Designing a minibinder against chorismate lyase

A lysine sits on a strand of chorismate lyase, a positive charge in a site that also offers aromatic rings, methionine and proline. This enzyme, from Verrucomicrobiota, is the target of a 66-residue minibinder. Every structure and binding outcome described here is a computer prediction, and none has been measured.

Target sequence: MTPHETVTPTVLPWAYPLDEFYAQAGLTLPTIDQIRGDEMSEPYRSLLVHQKDMTPTLEAFHQDKIHIRALSRNQRNGFYFREVVLELDRDETPVEFGAIKIMLDLLPPGARQLILAEREPLGHILADCGVLHSSRPKAYLRIQSDDFINQALKLEGTHTLYGRRNTLFDPENRPLAEIVEILPPAALQT

Starting binder: QEFAFDFSRPELLFYFDELEYLLRFSPDINIEDIIRFLDIDPPELFKLLDDMYDEGRIDDDFFRRR

Computed backbone of the complex, before any changes:
């Protein structure tokens, strides 16, 4: 193996669709690096480096139920896009900021309606509607927070944050959703 | 409906959206890296590329560069 390997190191493809929401706000993305899962310290490694749904993982970690708050949304070309914060039910503490692309046409009508109601986390809706799916994380991310992320996560100043890019697939290997998920530093405070 | 492009299968539309985005930021990306970034089976990618070619969204130069 050569030590000087040419890598196409752009993280921009891994930020889709988050970058679309930045562009709509007239902003450029913050610094985002792709990292390996083994470069993450705990609790980030346990929270991000797995093939399970994020909502139940975060609910177990925080010992509380989670609901969403959609910050903005867009539909185009048969896709539903949203920018979202996952919040704890007990005090609305943000525990994840995310940007999601969902292929509504592959979901049952009941799941579509619950998704568009913008209250329940996607993982809850899929489970409740019996929609079989699997997670395939594509990238692990290190992010330097900016005002856009900070407003969503109720932070001040620049923080080093961690996240992942995850694709949900159905049993026929059809992609259901593309998800960028970013965790706040409060996930370290257990 | 305002689809500019129709696919025989809805999952190809998902991958088309991802590929269009990827090409905007990495226009010289090779086929192997496209497969890796999209996590797409190669036959599905070539089916998508055939559809895009038939619709005039890519041409012979696309394949020569890759």
């Amino acid at each position: 193996m050569t030590p000087h390997e040419t890598v196409t190191p752009t993280v921009l493809p891994w930020a889709y669709p988050l970058d679309e929401f930045y562009a709509q706000a007239g902003l450029t993305l913050p610094t985002i690096d792709q990292i390996r899962g083994d470069e993450m310290s705990e609790p980030y490694r346990s929270l991000l480096v797995h093939q399970k749904d994020m909502t139940p993982t975060l609910e177990a970690f925080h010992q509380d139920k989670i609901h969403i708050r959609a910050l903005s949304r867009n539909q185009r070309n048969g896709f539903y896009f949203r920018e979202v914060v996952l919040e704890l039910d007990r005090d609305e503490t943000p525990v994840e900021f995310g940007a999601i692309k969902i292929m509504l046409d592959l979901l049952p009508p009941g799941a579509r309606q619950l998704i568009l109601a913008e209250r329940e986390p996607l993982g809850h809706i899929l489970a409740d509607c019996g929609v079989l799916h699997s997670s395939r994380p594509k990238a692990y991310l290190r992010i330097q927070s900016d005002d856009f992320i900070n407003q969503a996560l109720k932070l001040e100043g620049t923080h080093t944050l961690y996240g992942r890019r995850n694709t949900l697939f159905d049993p026929e290997n059809r992609p259901l959703a593309e998800i960028v998920e970013i965790l706040p530093p409060a996930a370290l405070q257990t | 409906q305002e689809f500019a492009f129709d696919f025989s299968r809805p999952e190809l539309l998902f991958y088309f959206d991802e590929l269009e985005y990827l090409l905007r930021f990495s226009p010289d990306i090779n086929i192997e890296d496209i497969i890796r970034f999209l996590d797409i089976d190669p036959p599905e990618l070539f089916k998508l590329l055939d559809d895009m070619y038939d619709e005039g969204r890519i041409d012979d130069d696309f394949f020569r560069r890759r």

Each mutant is made from, and compared with, the best design so far, called the template. Mutations always refer to the binder.

What happens with Y21F? This tyrosine in the binder's first helix touches target P13 and Y16 and hydrogen-bonds to target D19.

Result: The mutant is predicted to bind worse and is dropped. Phenylalanine keeps the same neighbours but lacks the hydroxyl that bonds to D19, a likely cause. Binder E18 also switches a salt bridge from target K101 to K138.

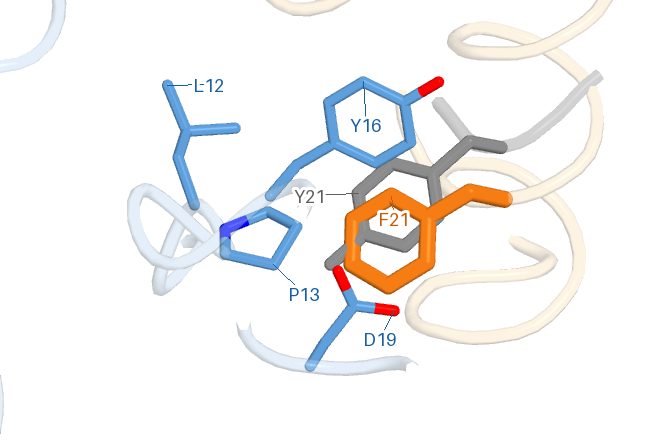
Y21F beside target L12, P13, Y16 and D19, with the old side chain gray, the new one orange and target residues blue. In every panel, a dashed line is a polar contact in that particular model; the discussion ignores those that don't recur across predictions.

How does F3L fare, replacing a loop phenylalanine that rests against target N77?

Result: It ranks about the same, and the template stays. Leucine finds no lasting partner, so the N77 contact probably contributes little.

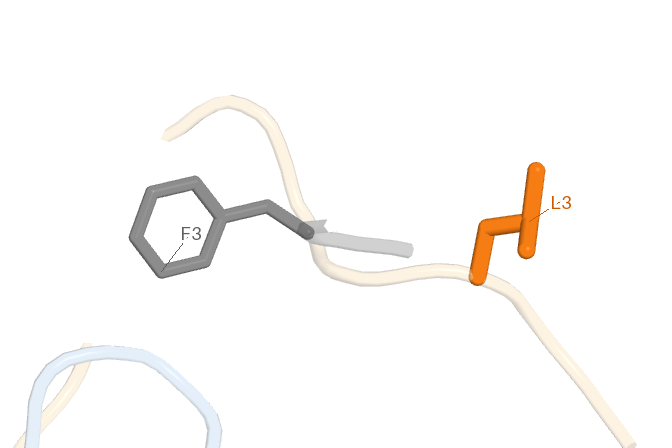
F3L, with the old binder laid onto the new pose and no target residue near enough to draw.

What does Y21R do, putting a positive charge in place of the ring that meets target P13, Y16 and D19?

Result: This mutant is expected to be a weaker binder and is set aside. Arginine keeps target Y16 and pairs with E20, but leaves P13 and D19. Both replacements at this position lose the hydrogen bond to D19, which suggests that it matters.

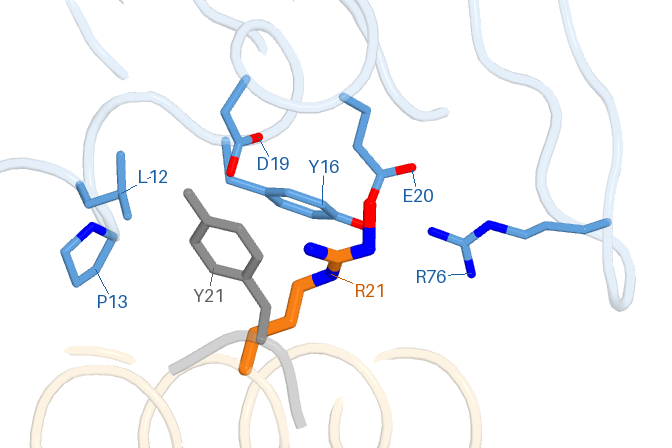
Y21R among target P13, Y16, D19, E20 and R76.

What about F14W? This first-helix phenylalanine lies against target F79, K101, M103, P175, A177 and E178, with a backbone hydrogen bond to K101.

Result: The mutant is predicted to bind better and becomes the template. Tryptophan loses the hydrogen bond but keeps those neighbours and adds target L176, while binder F25 and F37 gain contacts. The larger ring plausibly covers this partly hydrophobic patch more fully.

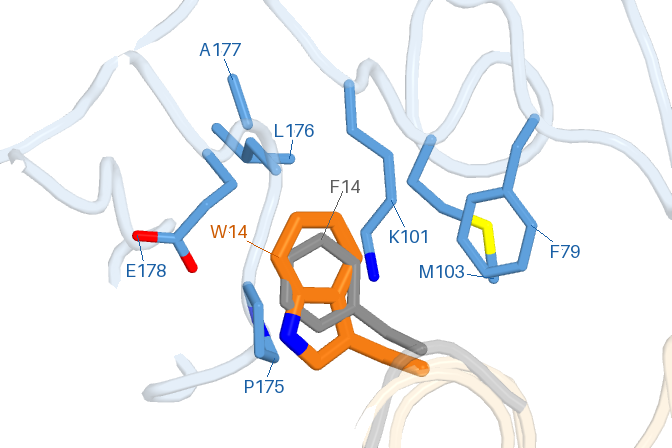
F14W against target F79, K101, M103, P175, L176, A177 and E178.

Does S26N make a difference, at a loop serine with no consistent target contact?

Result: The mutation is predicted to be harmless but is not kept. Asparagine only grazes target T10, probably too lightly to matter.

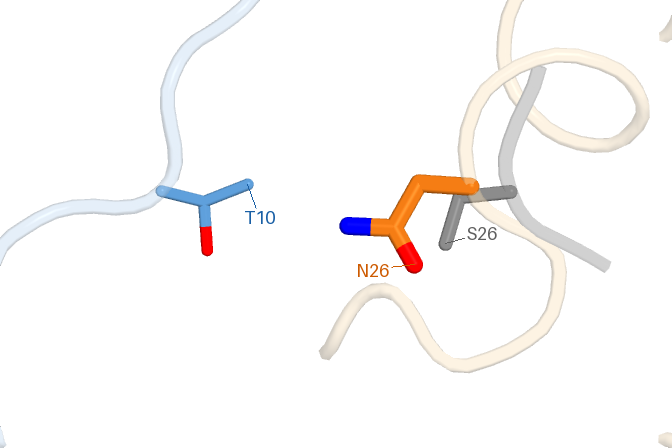
S26N near target T10.

What follows from F37S, which replaces a second-helix ring touching target L12, P13, W14 and R165?

Result: It ranks worse and is discarded. Serine holds none of these contacts, and is presumably too small and polar for this largely hydrophobic surface.

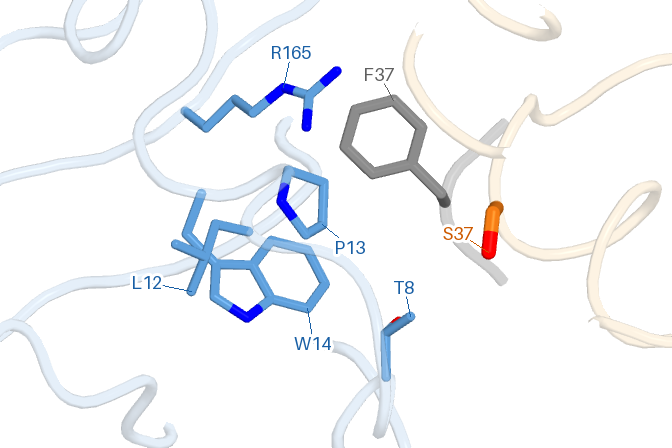
F37S with target L12, P13, W14 and R165.

How does D17E+R24E+F25L+D33Y fare? Binder D17 forms salt bridges with target R76 and K101, hydrogen-bonds to Y16 and touches F79. Binder R24 pairs with target E20, while binder F25 and D33 touch target P13 and L12, respectively.

Result: The mutant ranks far worse and is rejected. It cannot be placed reliably on the target, so its contacts are unknown. Disturbed charge pairing is a reasonable guess, but no single mutation can be blamed.

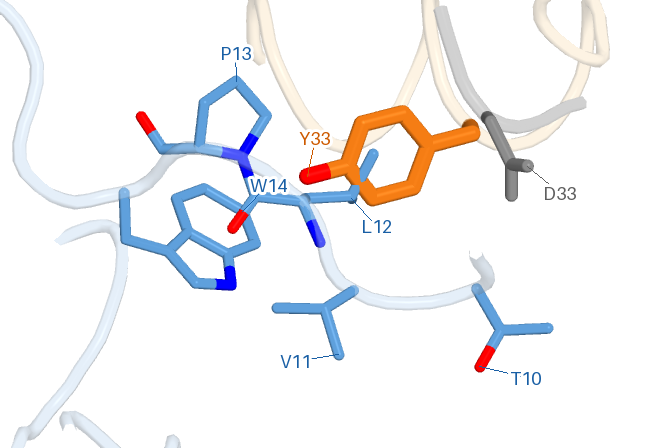
D33Y, with the mutant laid onto the earlier pose, beside target T10, V11, L12, P13 and W14.

What does E18W do? This first-helix glutamate touches target Y16 and forms salt bridges with K101 and R165, close to the target's similarly charged E178.

Result: It is predicted to be very harmful, and the template stands. Tryptophan lies against target Y16, R165 and E178, but the salt bridges are gone. A bulky neutral ring seems a poor substitute for an acid in this charged cluster.

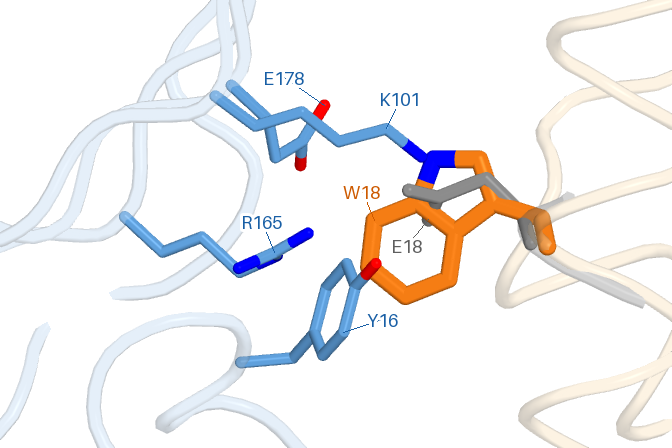
E18W amid target Y16, K101, R165 and E178.

What happens with W14Y, where the binder's tryptophan spans target F79, K101, M103 and P175 through E178?

Result: The mutant ranks about level, so tryptophan stays. Tyrosine gives up target M103, L176 and A177 but hydrogen-bonds to E178. That bond, which a phenylalanine ring cannot make, may offset the reduced coverage.

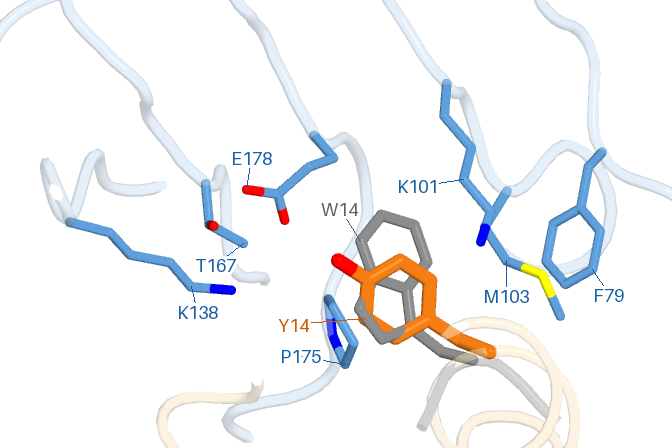
W14Y with target F79, K101, M103, P175 and E178.

And E11S, shortening a first-helix glutamate that leans on target R174?

Result: It is predicted to be harmless, and the template is unchanged. Serine merely brushes target R174 and P175, suggesting that the long acidic side chain is dispensable.

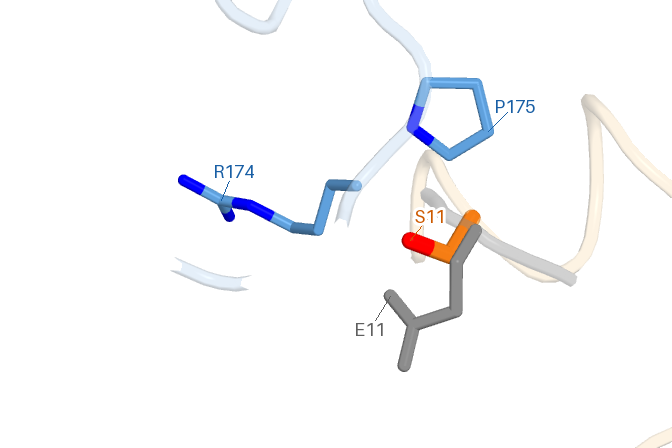
E11S near target R174 and P175.

How does F37L fare, replacing the ring that meets target L12, P13, W14 and R165?

Result: Predicted binding is about the same, and phenylalanine remains. Leucine still touches target L12 and W14 and gains a backbone hydrogen bond to K138. Set beside F37S, this suggests that the position needs hydrophobic bulk, though not necessarily a ring.

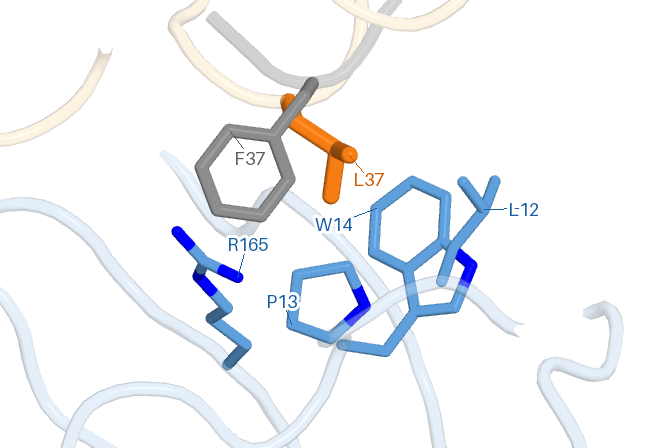
F37L beside target L12, P13, W14 and R165.

What does P10Y do, early in the first helix, where proline touches target L106?

Result: The mutant is expected to be a stronger binder and takes over as template. Tyrosine keeps target L106 and reaches M103 and D105, and this wider coverage may explain the gain. Elsewhere, binder L13 leaves target M103, and binder F25 picks up target V11 and L12.

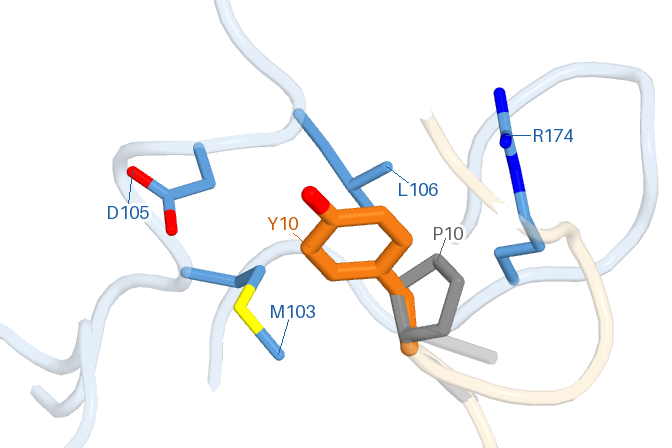
P10Y with target M103, D105, L106 and R174.

What about F7L+E11D+R24M+F25M? Binder F7, in a loop, touches target E172 and R174, and binder E11 also meets R174. Binder R24 pairs with target E20, and binder F25 lies along target V11, L12 and P13.

Result: The combination is predicted to bind worse and is dropped. Binder D11 still reaches target R174, but the other new side chains have no stable partners. Those losses probably account for the decline, though their shares cannot be separated.

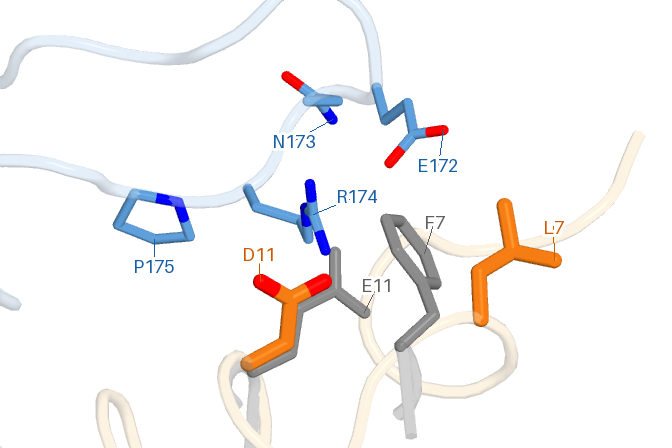
E11D+F7L near target E172, N173, R174 and P175.

What comes of W14I+D17W+R36Y+D39Y? Binder W14 covers the patch around target M103, and binder D17 engages target Y16, R76, F79 and K101. Binder R36, in the second helix, touches target L12, and binder D39, in a loop, touches target K138.

Result: The mutant is expected to be a far weaker binder and is rejected. No trustworthy arrangement of the complex emerges. Losing both a broad ring and a well-paired acid could be responsible, but neither change is tested alone.

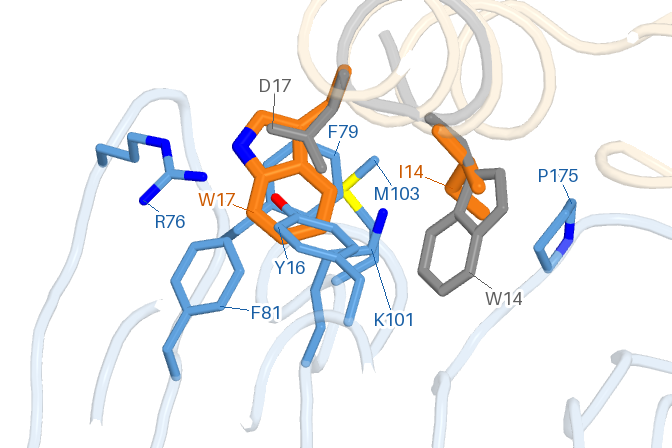
W14I+D17W, with the mutant laid onto the earlier pose, among target Y16, R76, F79, K101 and M103.

Does R36K change anything, swapping one positive side chain for another where arginine touches target L12?

Result: It ranks about the same and is not adopted. Lysine keeps target L12 and adds target W14, so either long side chain appears to serve.

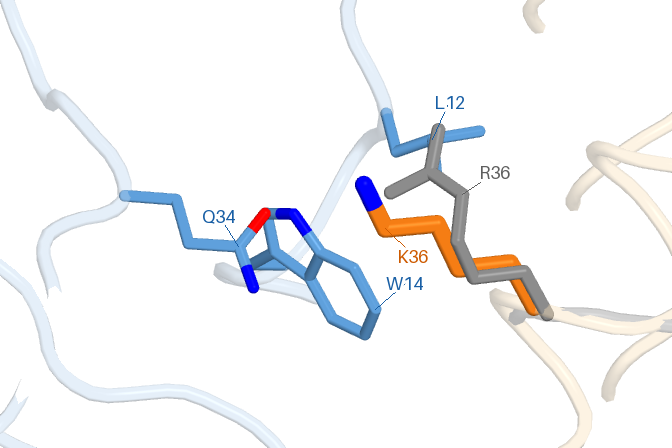
R36K beside target L12, W14 and Q34.

What happens with F5W, at a loop phenylalanine that has no regular partner on the target?

Result: The mutation is predicted to be harmless, and the template stays. Tryptophan finds no partner either, so its extra surface probably goes unused.

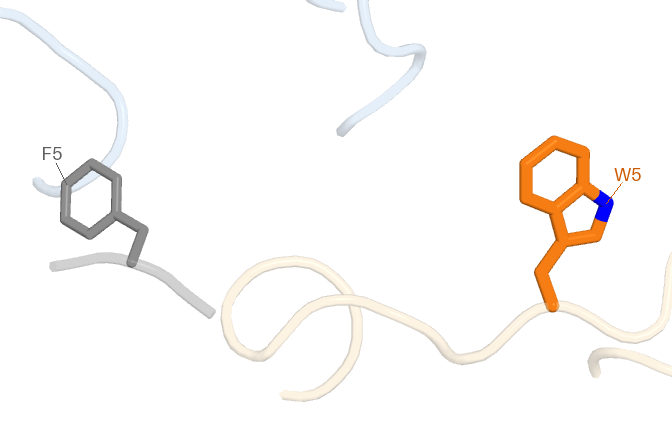
F5W, with the old binder laid onto the new pose and no target residue close enough to show.

How does S8D+E11S+D33Q+R36E fare? Binder S8, in a loop, has no lasting contact, and binder E11 touches target R174. Binder D33 hydrogen-bonds to target T10, and binder R36 rests on target L12.

Result: Together the mutations are predicted to be helpful, and this mutant becomes the template. Binder D8 now meets target R174, which binder S11 only skims. Binder Q33 hydrogen-bonds to the backbone of target T10, and binder E36 touches target L12 and W14. An acid near R174 and a better fit along the target loop are both plausible contributors. E11S alone is neutral on an earlier template, and the others are not isolated, so the credit belongs to the set.

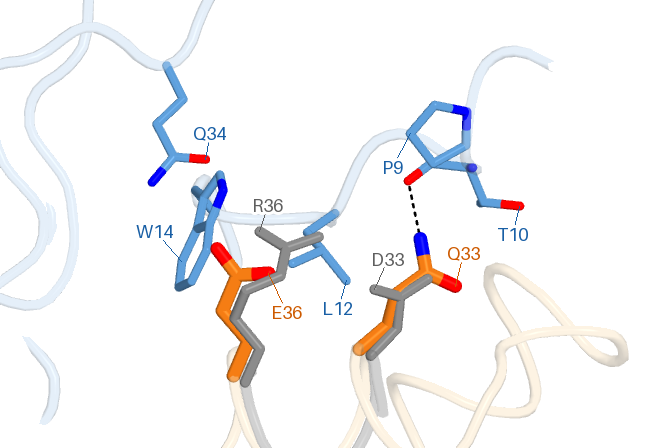
R36E+D33Q with target P9, T10, L12, W14 and Q34.

What does E18K do, reversing the charge of the glutamate that pairs with target K101 and R165 near Y16 and E178?

Result: The mutant is predicted to bind worse and is not kept. Lysine forms a salt bridge with target E178, but loses the original pairings and sits near the positive R165. Taken with E18W, this suggests that the cluster prefers an acid despite containing one of its own.

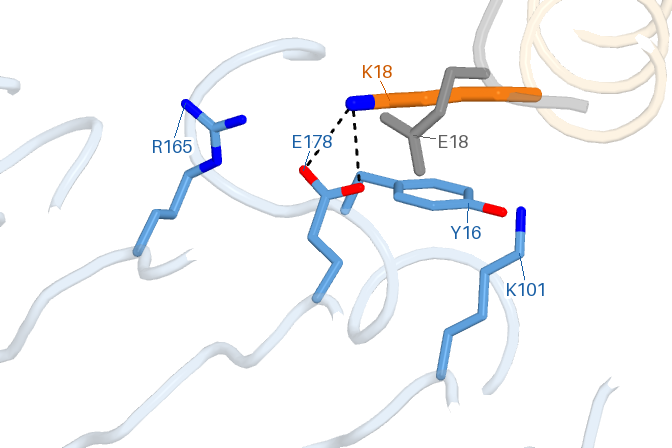
E18K amid target Y16, K101, R165 and E178.

The best design overall carries S8D+P10Y+E11S+F14W+D33Q+R36E. It ranks far better than the starting binder, and its interface is predicted with confidence.

Final binder: QEFAFDFDRYSLLWYFDELEYLLRFSPDINIEQIIEFLDIDPPELFKLLDDMYDEGRIDDDFFRRR

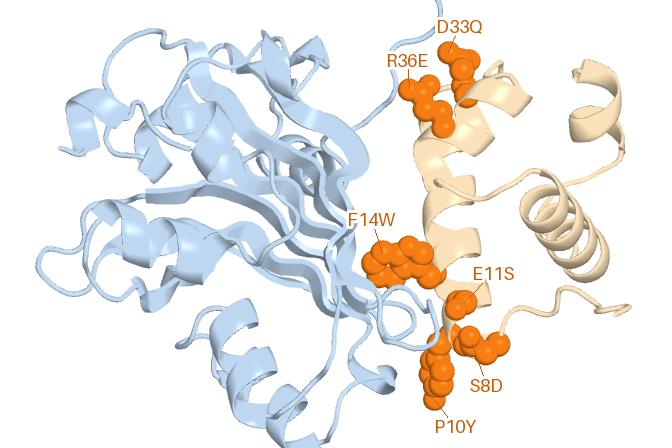
The whole final complex, with the target pale blue, the binder pale orange and side chains that differ from the start as orange spheres.

For this target, the predictions favor a first helix that combines aromatic rings with well-placed acids. Tyrosine at binder position 10 covers target M103, D105 and L106, and either tryptophan or tyrosine at position 14 suits the patch around target F79, K101 and P175. Glutamate at position 18 pairs with target K101 and R165, while tyrosine at position 21 offers a ring to target P13 and Y16 and a hydroxyl to D19. Binder D17, paired with target R76 and K101, also looks worth keeping, as do binder R24 and F25, although these are changed only in groups.

On the second helix, the predictions favor phenylalanine or leucine at position 37, against target L12 and W14. Binder Q33 and E36 are favored as part of a set with D8 and S11, whereas binder positions 3, 5 and 26 seem indifferent to the mutations tried. The changes to avoid, by these predictions, are a bulky neutral or positive residue at position 18, loss of the hydrogen-bonding tyrosine at 21, and a small polar side chain at 37.